Mutational analysis of a minibinder against a YokE-like PH domain-containing protein

The target was a YokE-like PH domain-containing protein from Actinomycetota.

Target sequence: MPNAESGPGLTDTFGIGQAVSRLSNGSRNAGKGAFLVLTRTLFDDEVVEVVVQCRYRGADGAMALTNKRLLIVNAREWNPDVTPVALEPGLTVQGWQDERSAALVFERGGAELVVDKISDREVVQDLVGRVRARIEA

Starting binder sequence: QSFRRAAHSAAVRIAIKFFLRRKGYELPDYLEDPGDMTDEQVEEYLRFFEERGLLDEFEEFLRNYDLR

The predicted pose of the binder on its target:
């Protein structure tokens, strides 16, 4: 778990604390395990720009857009899933939402990745826009 | 025939869930996890939409529904 808080003597490792602060309290609580998985997976010079709490492969998860890649993880007990996704041409993302949740489908070369049960709809909208801009670059 | 091949994608399954909610239909329990839909169930929903004149609207929803 990142310990990024704004109190004296604390640092925001990987920028994850600032990114997590945009989420609802419920999402922050549900995502705690997945945020820990993220911190153990990130490269030393990686910075989290946006993070979204979600369900991934049946477990509480998180989707992080960093300065290097998209990283989708969950906190499945004993065997977390970690899926790095390169932001390259050929990757697409589609998303749908209602008053309860949002879901995304990432697709490349016929392979699909699904994340759902996203409640922080404004934050996921920001993430999708950034992903599309990065793919187009 | 070509439409049926498109009906097998994860995007179609997810979109069916959200489209049904948008139209106010009751969702069966298995649509809590749209990945559990069989290909047969997907085809049944597409026929259901076609019979009610909703298929064009669903295809537009599938193509153009984006998060902001």
């Amino acid at each position: 778990m990142p310990n990024a808080e704004s109190g004296p003597g604390l640092t925001d490792t990987f920028g994850i604390g600032q990114a997590v602060s945009r989420l609802s309290n419920g999402s922050r609580n549900a995502g705690k395990g997945a945020f820990l998985v993220l911190t153990r997976t990130l490269f030393d010079d990686e910075v989290v720009e946006v993070v979204v709490q979600c369900r991934y492969r049946g477990a509480d998860g998180a989707m992080a857009l960093t300065n290097k890649r998209l990283l989708i993880v969950n906190a499945r007990e004993w065997n977390p899933d970690v899926t790095p996704v390169a932001l390259e041409p050929g990757l697409t993302v589609q998303g749908w939402q209602d008053e309860r949740s949002a879901a995304l489908v990432f697709e490349r070369g016929g392979a699909e990745l699904v994340v759902d049960k996203i409640s922080d709809r404004e934050v996921v909208q920001d993430l999708v826009g950034r992903v599309r801009a990065r793919i187009e670059a | 025939q070509s439409f049926r091949r498109a009906a097998h994608s994860a995007a179609v399954r997810i979109a069916i869930k959200f489209f049904l909610r948008r139209k106010g239909y009751e969702l069966p329990d298995y649509l809590e996890d749209p990945g559990d839909m069989t290909d047969e169930q997907v085809e049944e929903y597409l026929r259901f939409f076609e019979e009610r004149g909703l298929l064009d609207e669903f295809e537009e929803f599938l193509r153009n529904y984006d998060l902001r």

All structures and binding outcomes described here were predicted by computation, and none was measured.

The first variant carried R21→K in helix 1 of the binder, where arginine formed a salt bridge with target D98 and lay against the like-charged target R100. It ranked about level with the starting design, which remained the parent sequence, the best design so far and the basis for the next mutation. Lysine kept the salt bridge but lost the R100 contact, and binder F18 no longer touched target A102. Either basic side chain apparently suited D98.

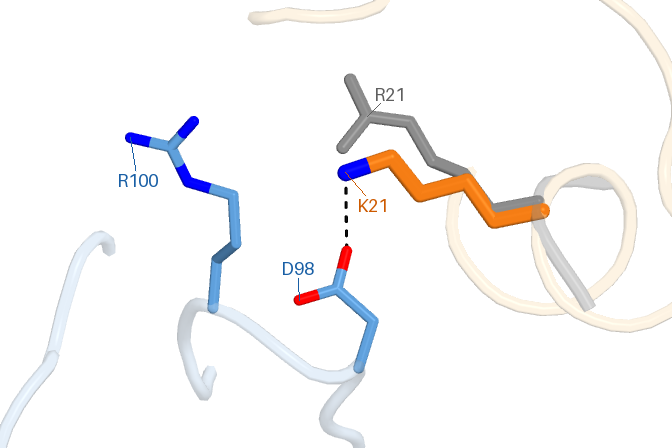
R21→K beside target D98 and R100, with the old side chain in gray, the new one in orange and target residues in blue. Throughout, dashed lines are the polar contacts of just the one model drawn; some don't hold up in repeat predictions, and the text doesn't count them.

The mutation D56→E lengthened an acidic side chain in binder helix 3 that had no stable contact with the target. Predicted affinity was essentially unchanged, and the mutation was not kept. Glutamate also stayed clear of the target, consistent with a position outside the interface, although binder A10 picked up a contact with target V105.

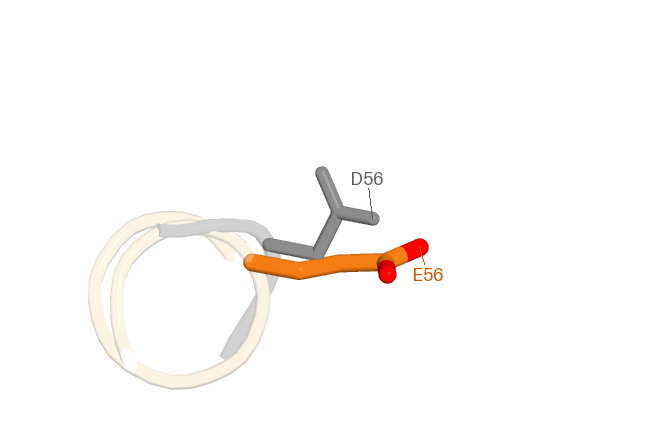
D56→E, with no target residue near enough to be shown.

Near the binder's C terminus, L67→I replaced a leucine that rested on target G95, Q97, V124 and Q125. The variant ranked alongside the parent sequence and was set aside. Isoleucine exchanged V124 for target W96 and L104, and its backbone hydrogen-bonded to target R132. The site seemed to accept either shape of aliphatic side chain.

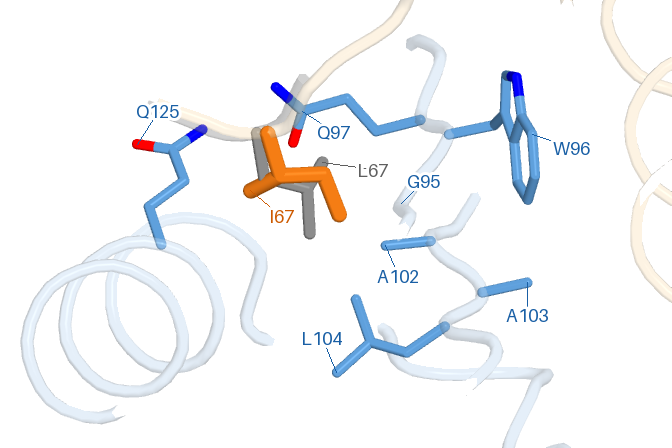
L67→I among target G95, W96, Q97, L104 and Q125.

In binder helix 1, F18→L removed an aromatic ring that lay across target W96, Q97, D98, A102 and A103. This variant ranked far lower and was discarded. The binder could no longer be placed on the target with confidence, so no new contacts could be assigned. Leucine is hydrophobic but smaller and branched, and probably could not cover the surface occupied by the flat ring.

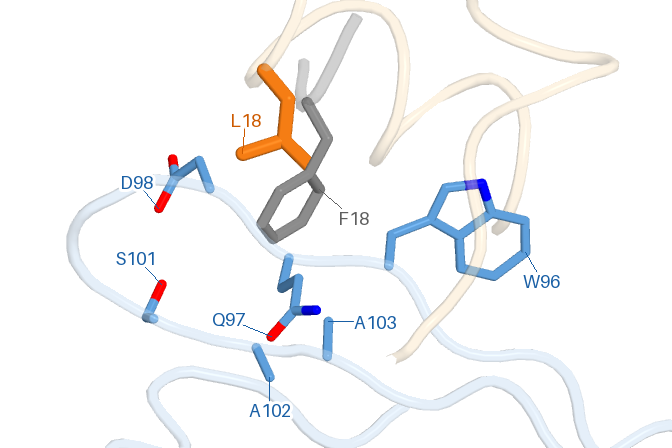
F18→L with target W96, Q97, D98, S101, A102 and A103.

The binder's C-terminal loop was mutated by Y65→N. Tyrosine had contacted target G95, W96 and Q97 and hydrogen-bonded to the Q97 backbone. Predicted affinity was higher, and the variant became the parent sequence. Asparagine sat against target Q94 and G95 and hydrogen-bonded to target R132, while binder A10 gained contact with target V105. A compact residue may have let the loop settle against the target strand more easily than the bulky tyrosine did.

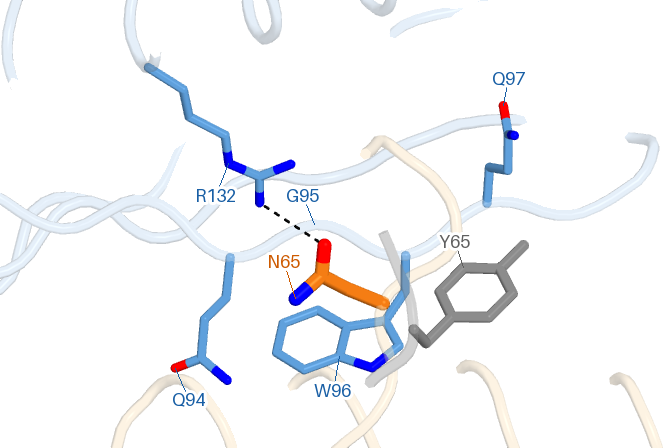
Y65→N near target Q94, G95, W96, Q97 and R132.

In the binder's central loop, P34→G removed a proline that touched target V114 and D116. The ranking hardly moved, and proline was retained. Glycine only grazed target R55. Binder E32 switched its salt bridge from target K117 to R100, and the backbone of binder D33 hydrogen-bonded to R55. The more flexible loop appeared to trade one set of contacts for another of similar value.

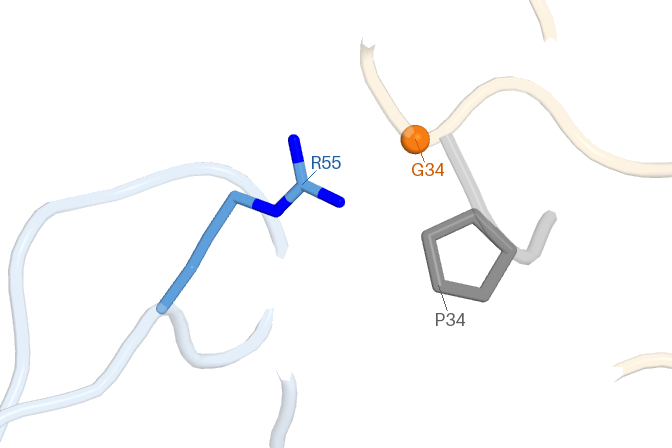
P34→G near target R55, with the previous binder superimposed on the new pose.

The mutation N65→P replaced the binder asparagine that contacted target Q94 and G95 and hydrogen-bonded to R132. The variant ranked higher and was adopted as the parent sequence. Proline gave up that hydrogen bond and packed against target Q94 and W96. Elsewhere, binder L67 formed a backbone-to-backbone hydrogen bond with target G95, binder R21 bonded to target S101, and binder R22 to the target Q97 backbone. Proline restricts backbone rotation, and it plausibly held the tail in a shape suited to pairing with the target strand.

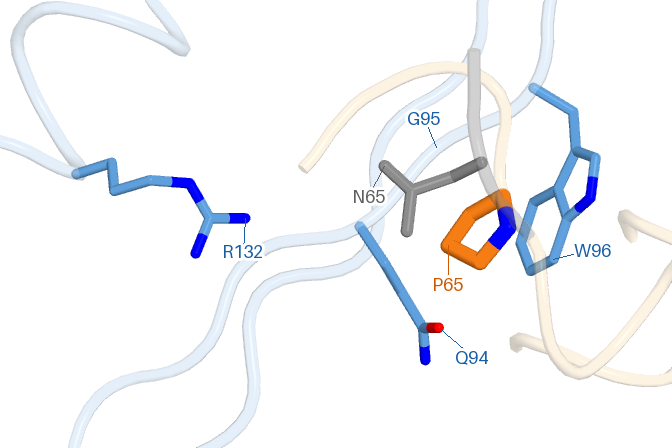
N65→P beside target Q94, G95, W96 and R132.

With L67→Y, an aromatic residue replaced the binder leucine, which now touched target G95, Q97, L104 and Q125. Predicted affinity stayed about the same, so leucine remained. Tyrosine kept these contacts and the backbone bond to G95, reached target W96, A102, V124 and V128, and hydrogen-bonded to Q97. However, binder R21 lost its contacts with target R100 and S101, and binder R22 its bond to Q97. The site evidently had room for a ring, but wider coverage brought no net benefit.

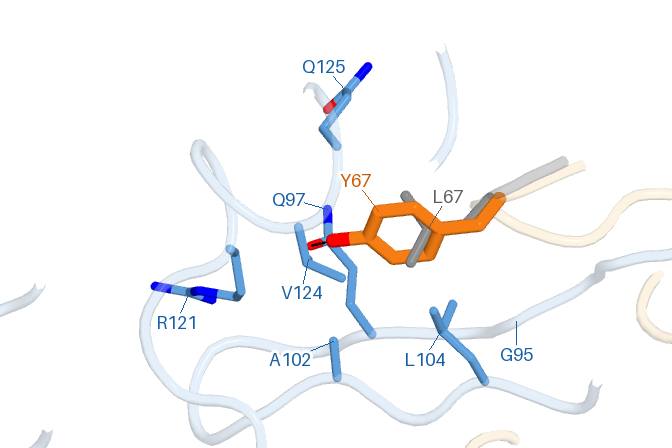
L67→Y among target G95, Q97, A102, L104, V124 and Q125.

In binder helix 3, L62→F enlarged a side chain that leaned on target W96. The variant ranked on a par with the parent sequence and was not carried forward. Phenylalanine likewise contacted only W96, and the bond from binder R22 to target Q97 was lost. Either hydrophobic residue seemed sufficient beside the tryptophan.

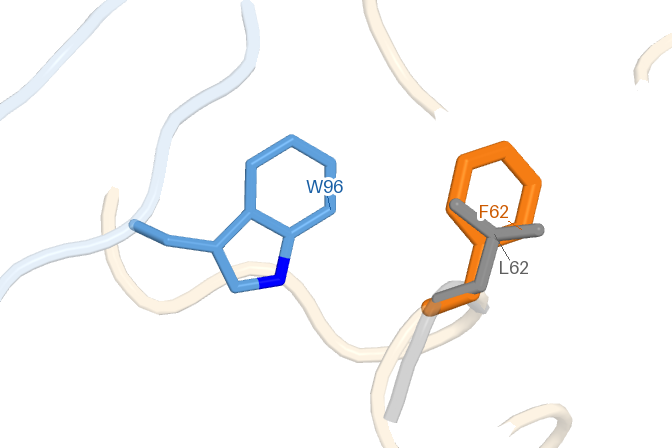
L62→F against target W96.

The mutation E32→K reversed the charge of a binder loop residue that formed a salt bridge with target K117 and a backbone hydrogen bond to target R55. No clear change in predicted affinity followed, and glutamate was kept. The lysine backbone bonded to both R55 and K117, while the contacts of binder R21 with target R100 and of binder R22 with target Q97 disappeared. Tolerance of the opposite charge suggested that the salt bridge contributed little, as is common for solvent-exposed ion pairs.

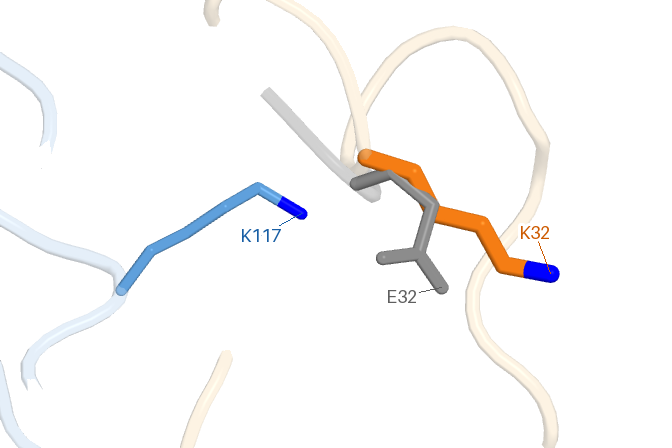
E32→K beside target K117.

Another variant, R21→F, removed the binder arginine that paired with target D98, lay against R100 and hydrogen-bonded to S101. It ranked much as the parent sequence did and was set aside. Phenylalanine rested on target D98, E99 and R100, and binder R22 again lost its bond to target Q97. Added packing and relief of repulsion from R100 may have offset the missing polar interactions.

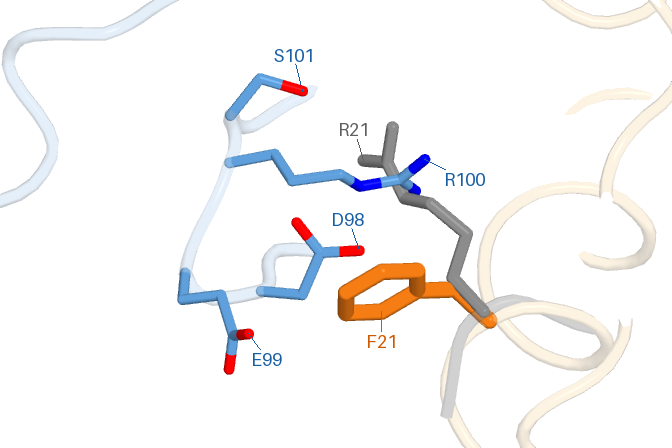
R21→F along target D98, E99, R100 and S101.

The mutation L67→Q put a polar amide in place of the binder leucine that packed against target G95, Q97, L104 and Q125 and paired with the G95 backbone. Predicted affinity was much lower, and the variant was dropped. Glutamine made only faint contact with target G95, Q97, Q125 and R132. Binder A10, R21 and R22 also lost their links to target V105, S101 and Q97, respectively. Since isoleucine and tyrosine had been tolerated, the site probably required a largely nonpolar side chain to anchor the tail.

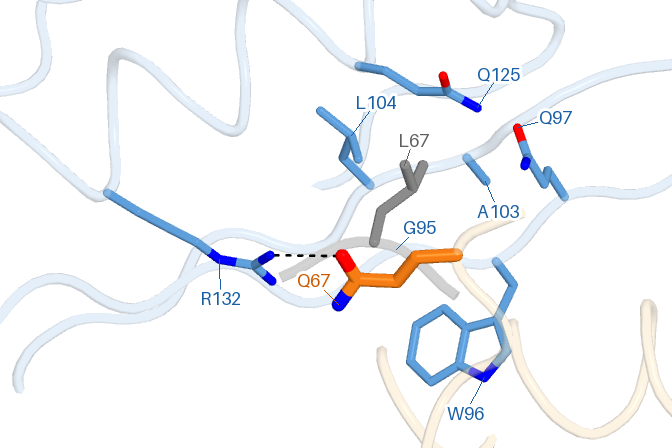
L67→Q near target G95, Q97, L104, Q125 and R132.

In F18→M, a flexible side chain replaced the binder ring that spanned target W96, Q97, D98, S101, A102 and A103. The variant ranked far below the parent sequence, and phenylalanine stayed. Methionine retained much of the footprint but missed S101 and A103, while binder D33 gained a salt bridge with target R55. Together with the leucine result, this suggested that hydrophobicity alone was insufficient and that the site needed a broad, rigid ring.

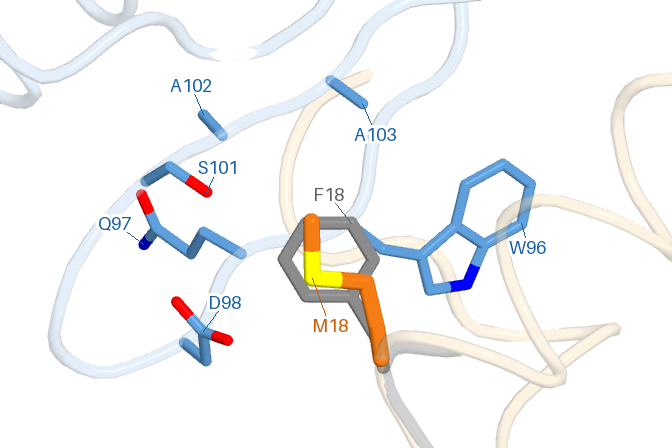
F18→M over target W96, Q97, D98, S101, A102 and A103.

The mutation L67→R introduced a positive charge where the binder leucine met target G95, Q97, L104 and Q125. Predicted affinity fell sharply, and the parent sequence was retained. Arginine found no stable contact with the target, and binder A10, R21 and R22 lost the same interactions as with glutamine. Burying a charge beside target L104 would be costly, and the nearby target R132 may have added repulsion.

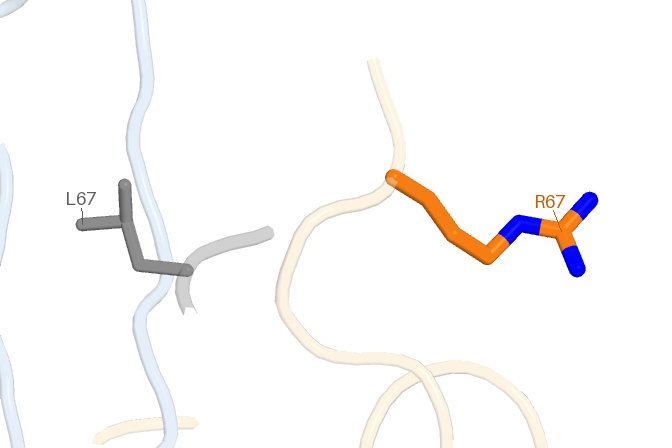
L67→R, with the previous binder superimposed on the new pose and no target residue near enough to be shown.

In the binder's central loop, G35→I added a side chain at a position with no lasting target contact. This variant ranked higher and became the parent sequence, joining I35 to P65. Isoleucine packed against target V114, and binder D33 formed a salt bridge with target R55. The gain probably came from covering the hydrophobic valine, perhaps helped by a stiffer loop once glycine was gone.

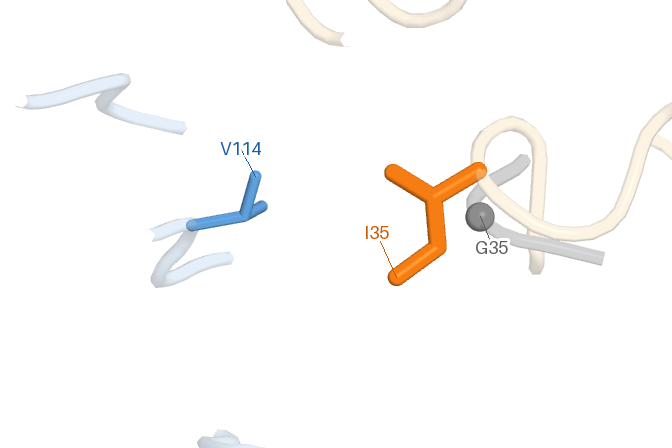
G35→I against target V114.

The mutation D66→N neutralized a binder tail residue that contacted target W96 and Q97 and hydrogen-bonded to the backbones of G95 and Q97. Predicted affinity was comparable, and aspartate was kept. Asparagine preserved hydrogen bonding to both G95 and Q97 but no longer packed against W96 or Q97. Binder P65 and L67 gained contact with target G95 and W96, respectively, while binder A10 and R22 lost theirs with target V105 and Q97. Bonding to the target strand seemed to matter more here than charge.

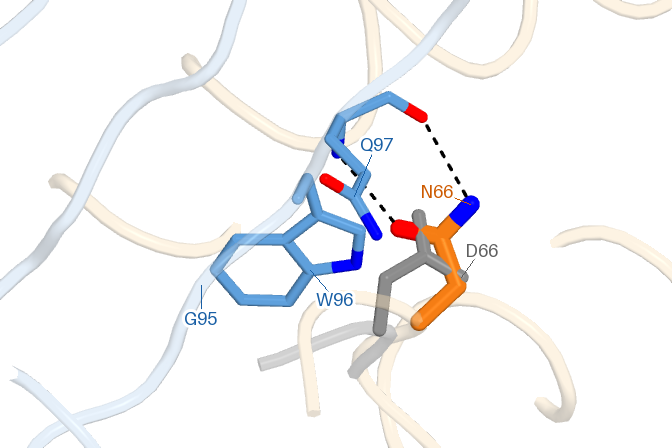
D66→N alongside target G95, W96 and Q97.

With P65→E, a flexible acidic residue replaced the binder proline that rested on target Q94 and W96. The variant ranked far lower and was discarded. Glutamate contacted target Q94 and G95 and formed a salt bridge with R132, but binder positions 62, 65 and 66 all lost their packing against W96. Binder R21 also lost its bond to target S101. The new ion pair apparently could not compensate for loosening the tail around the tryptophan.

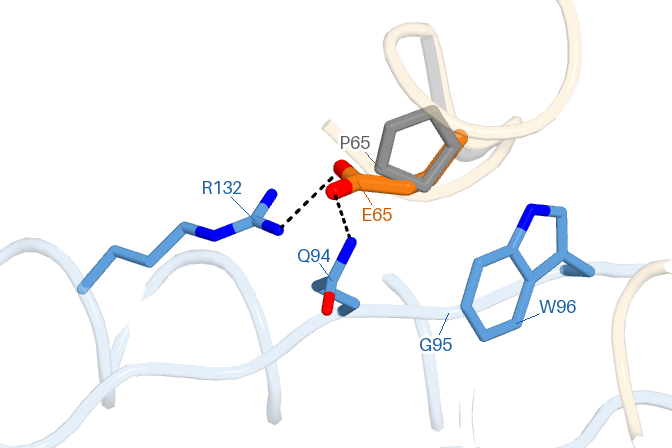
P65→E near target Q94, G95, W96 and R132.

The mutation F18→Y added a hydroxyl to the binder ring covering target W96, Q97, D98, S101, A102 and A103. The variant ranked about equal to the parent sequence and was not adopted. Tyrosine preserved all of these contacts and added a hydrogen bond to S101. This supported the inference that the aromatic ring was the important feature, with the hydroxyl offering no clear advantage.

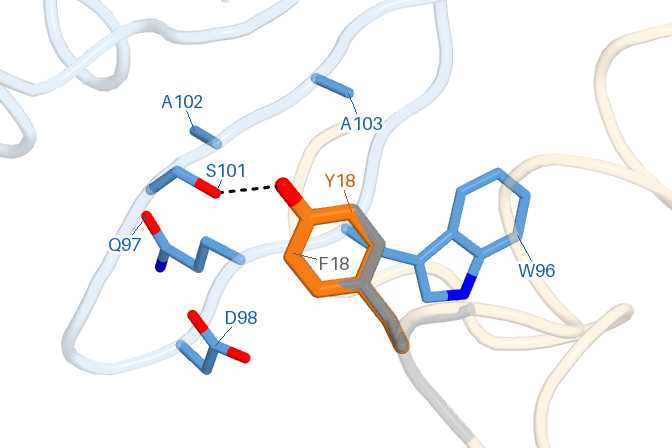
F18→Y over target W96, Q97, D98, S101, A102 and A103.

The best design overall carried G35→I and Y65→P, the latter reached by way of asparagine. It ranked far higher than the starting design, and its interface was predicted with confidence.

Final binder sequence: QSFRRAAHSAAVRIAIKFFLRRKGYELPDYLEDPIDMTDEQVEEYLRFFEERGLLDEFEEFLRNPDLR

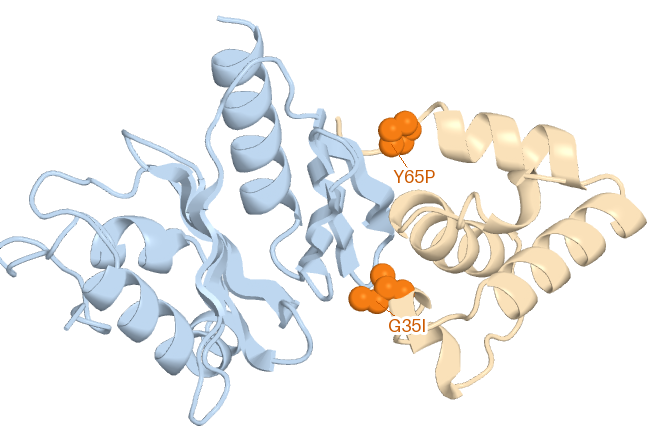
The final complex, with the target in pale blue, the binder in pale orange and the side chains that differ from the start as orange spheres.

Overall, the predictions favored a binder that enclosed target W96 and followed the strand from Q94 to D98. In the final model, binder A11, A15, F18, F61, L62, P65 and D66 surrounded the tryptophan. Position 18 needed an aromatic ring, either phenylalanine or tyrosine. Position 67 needed a largely nonpolar side chain near target L104, with leucine, isoleucine and tyrosine all accepted. Proline was preferred at position 65, next to the backbone hydrogen bonds from binder residues 66 and 67 to target G95, and isoleucine at position 35 usefully covered target V114.

The predictions were indifferent to the tested changes of charge at binder positions 21, 32 and 66, and to the substitutions at 34, 56 and 62. They argued against leucine or methionine at 18, glutamine or arginine at 67, and glutamate at 65. On this target, they favored well-fitted hydrophobic packing and a constrained tail over additional salt bridges.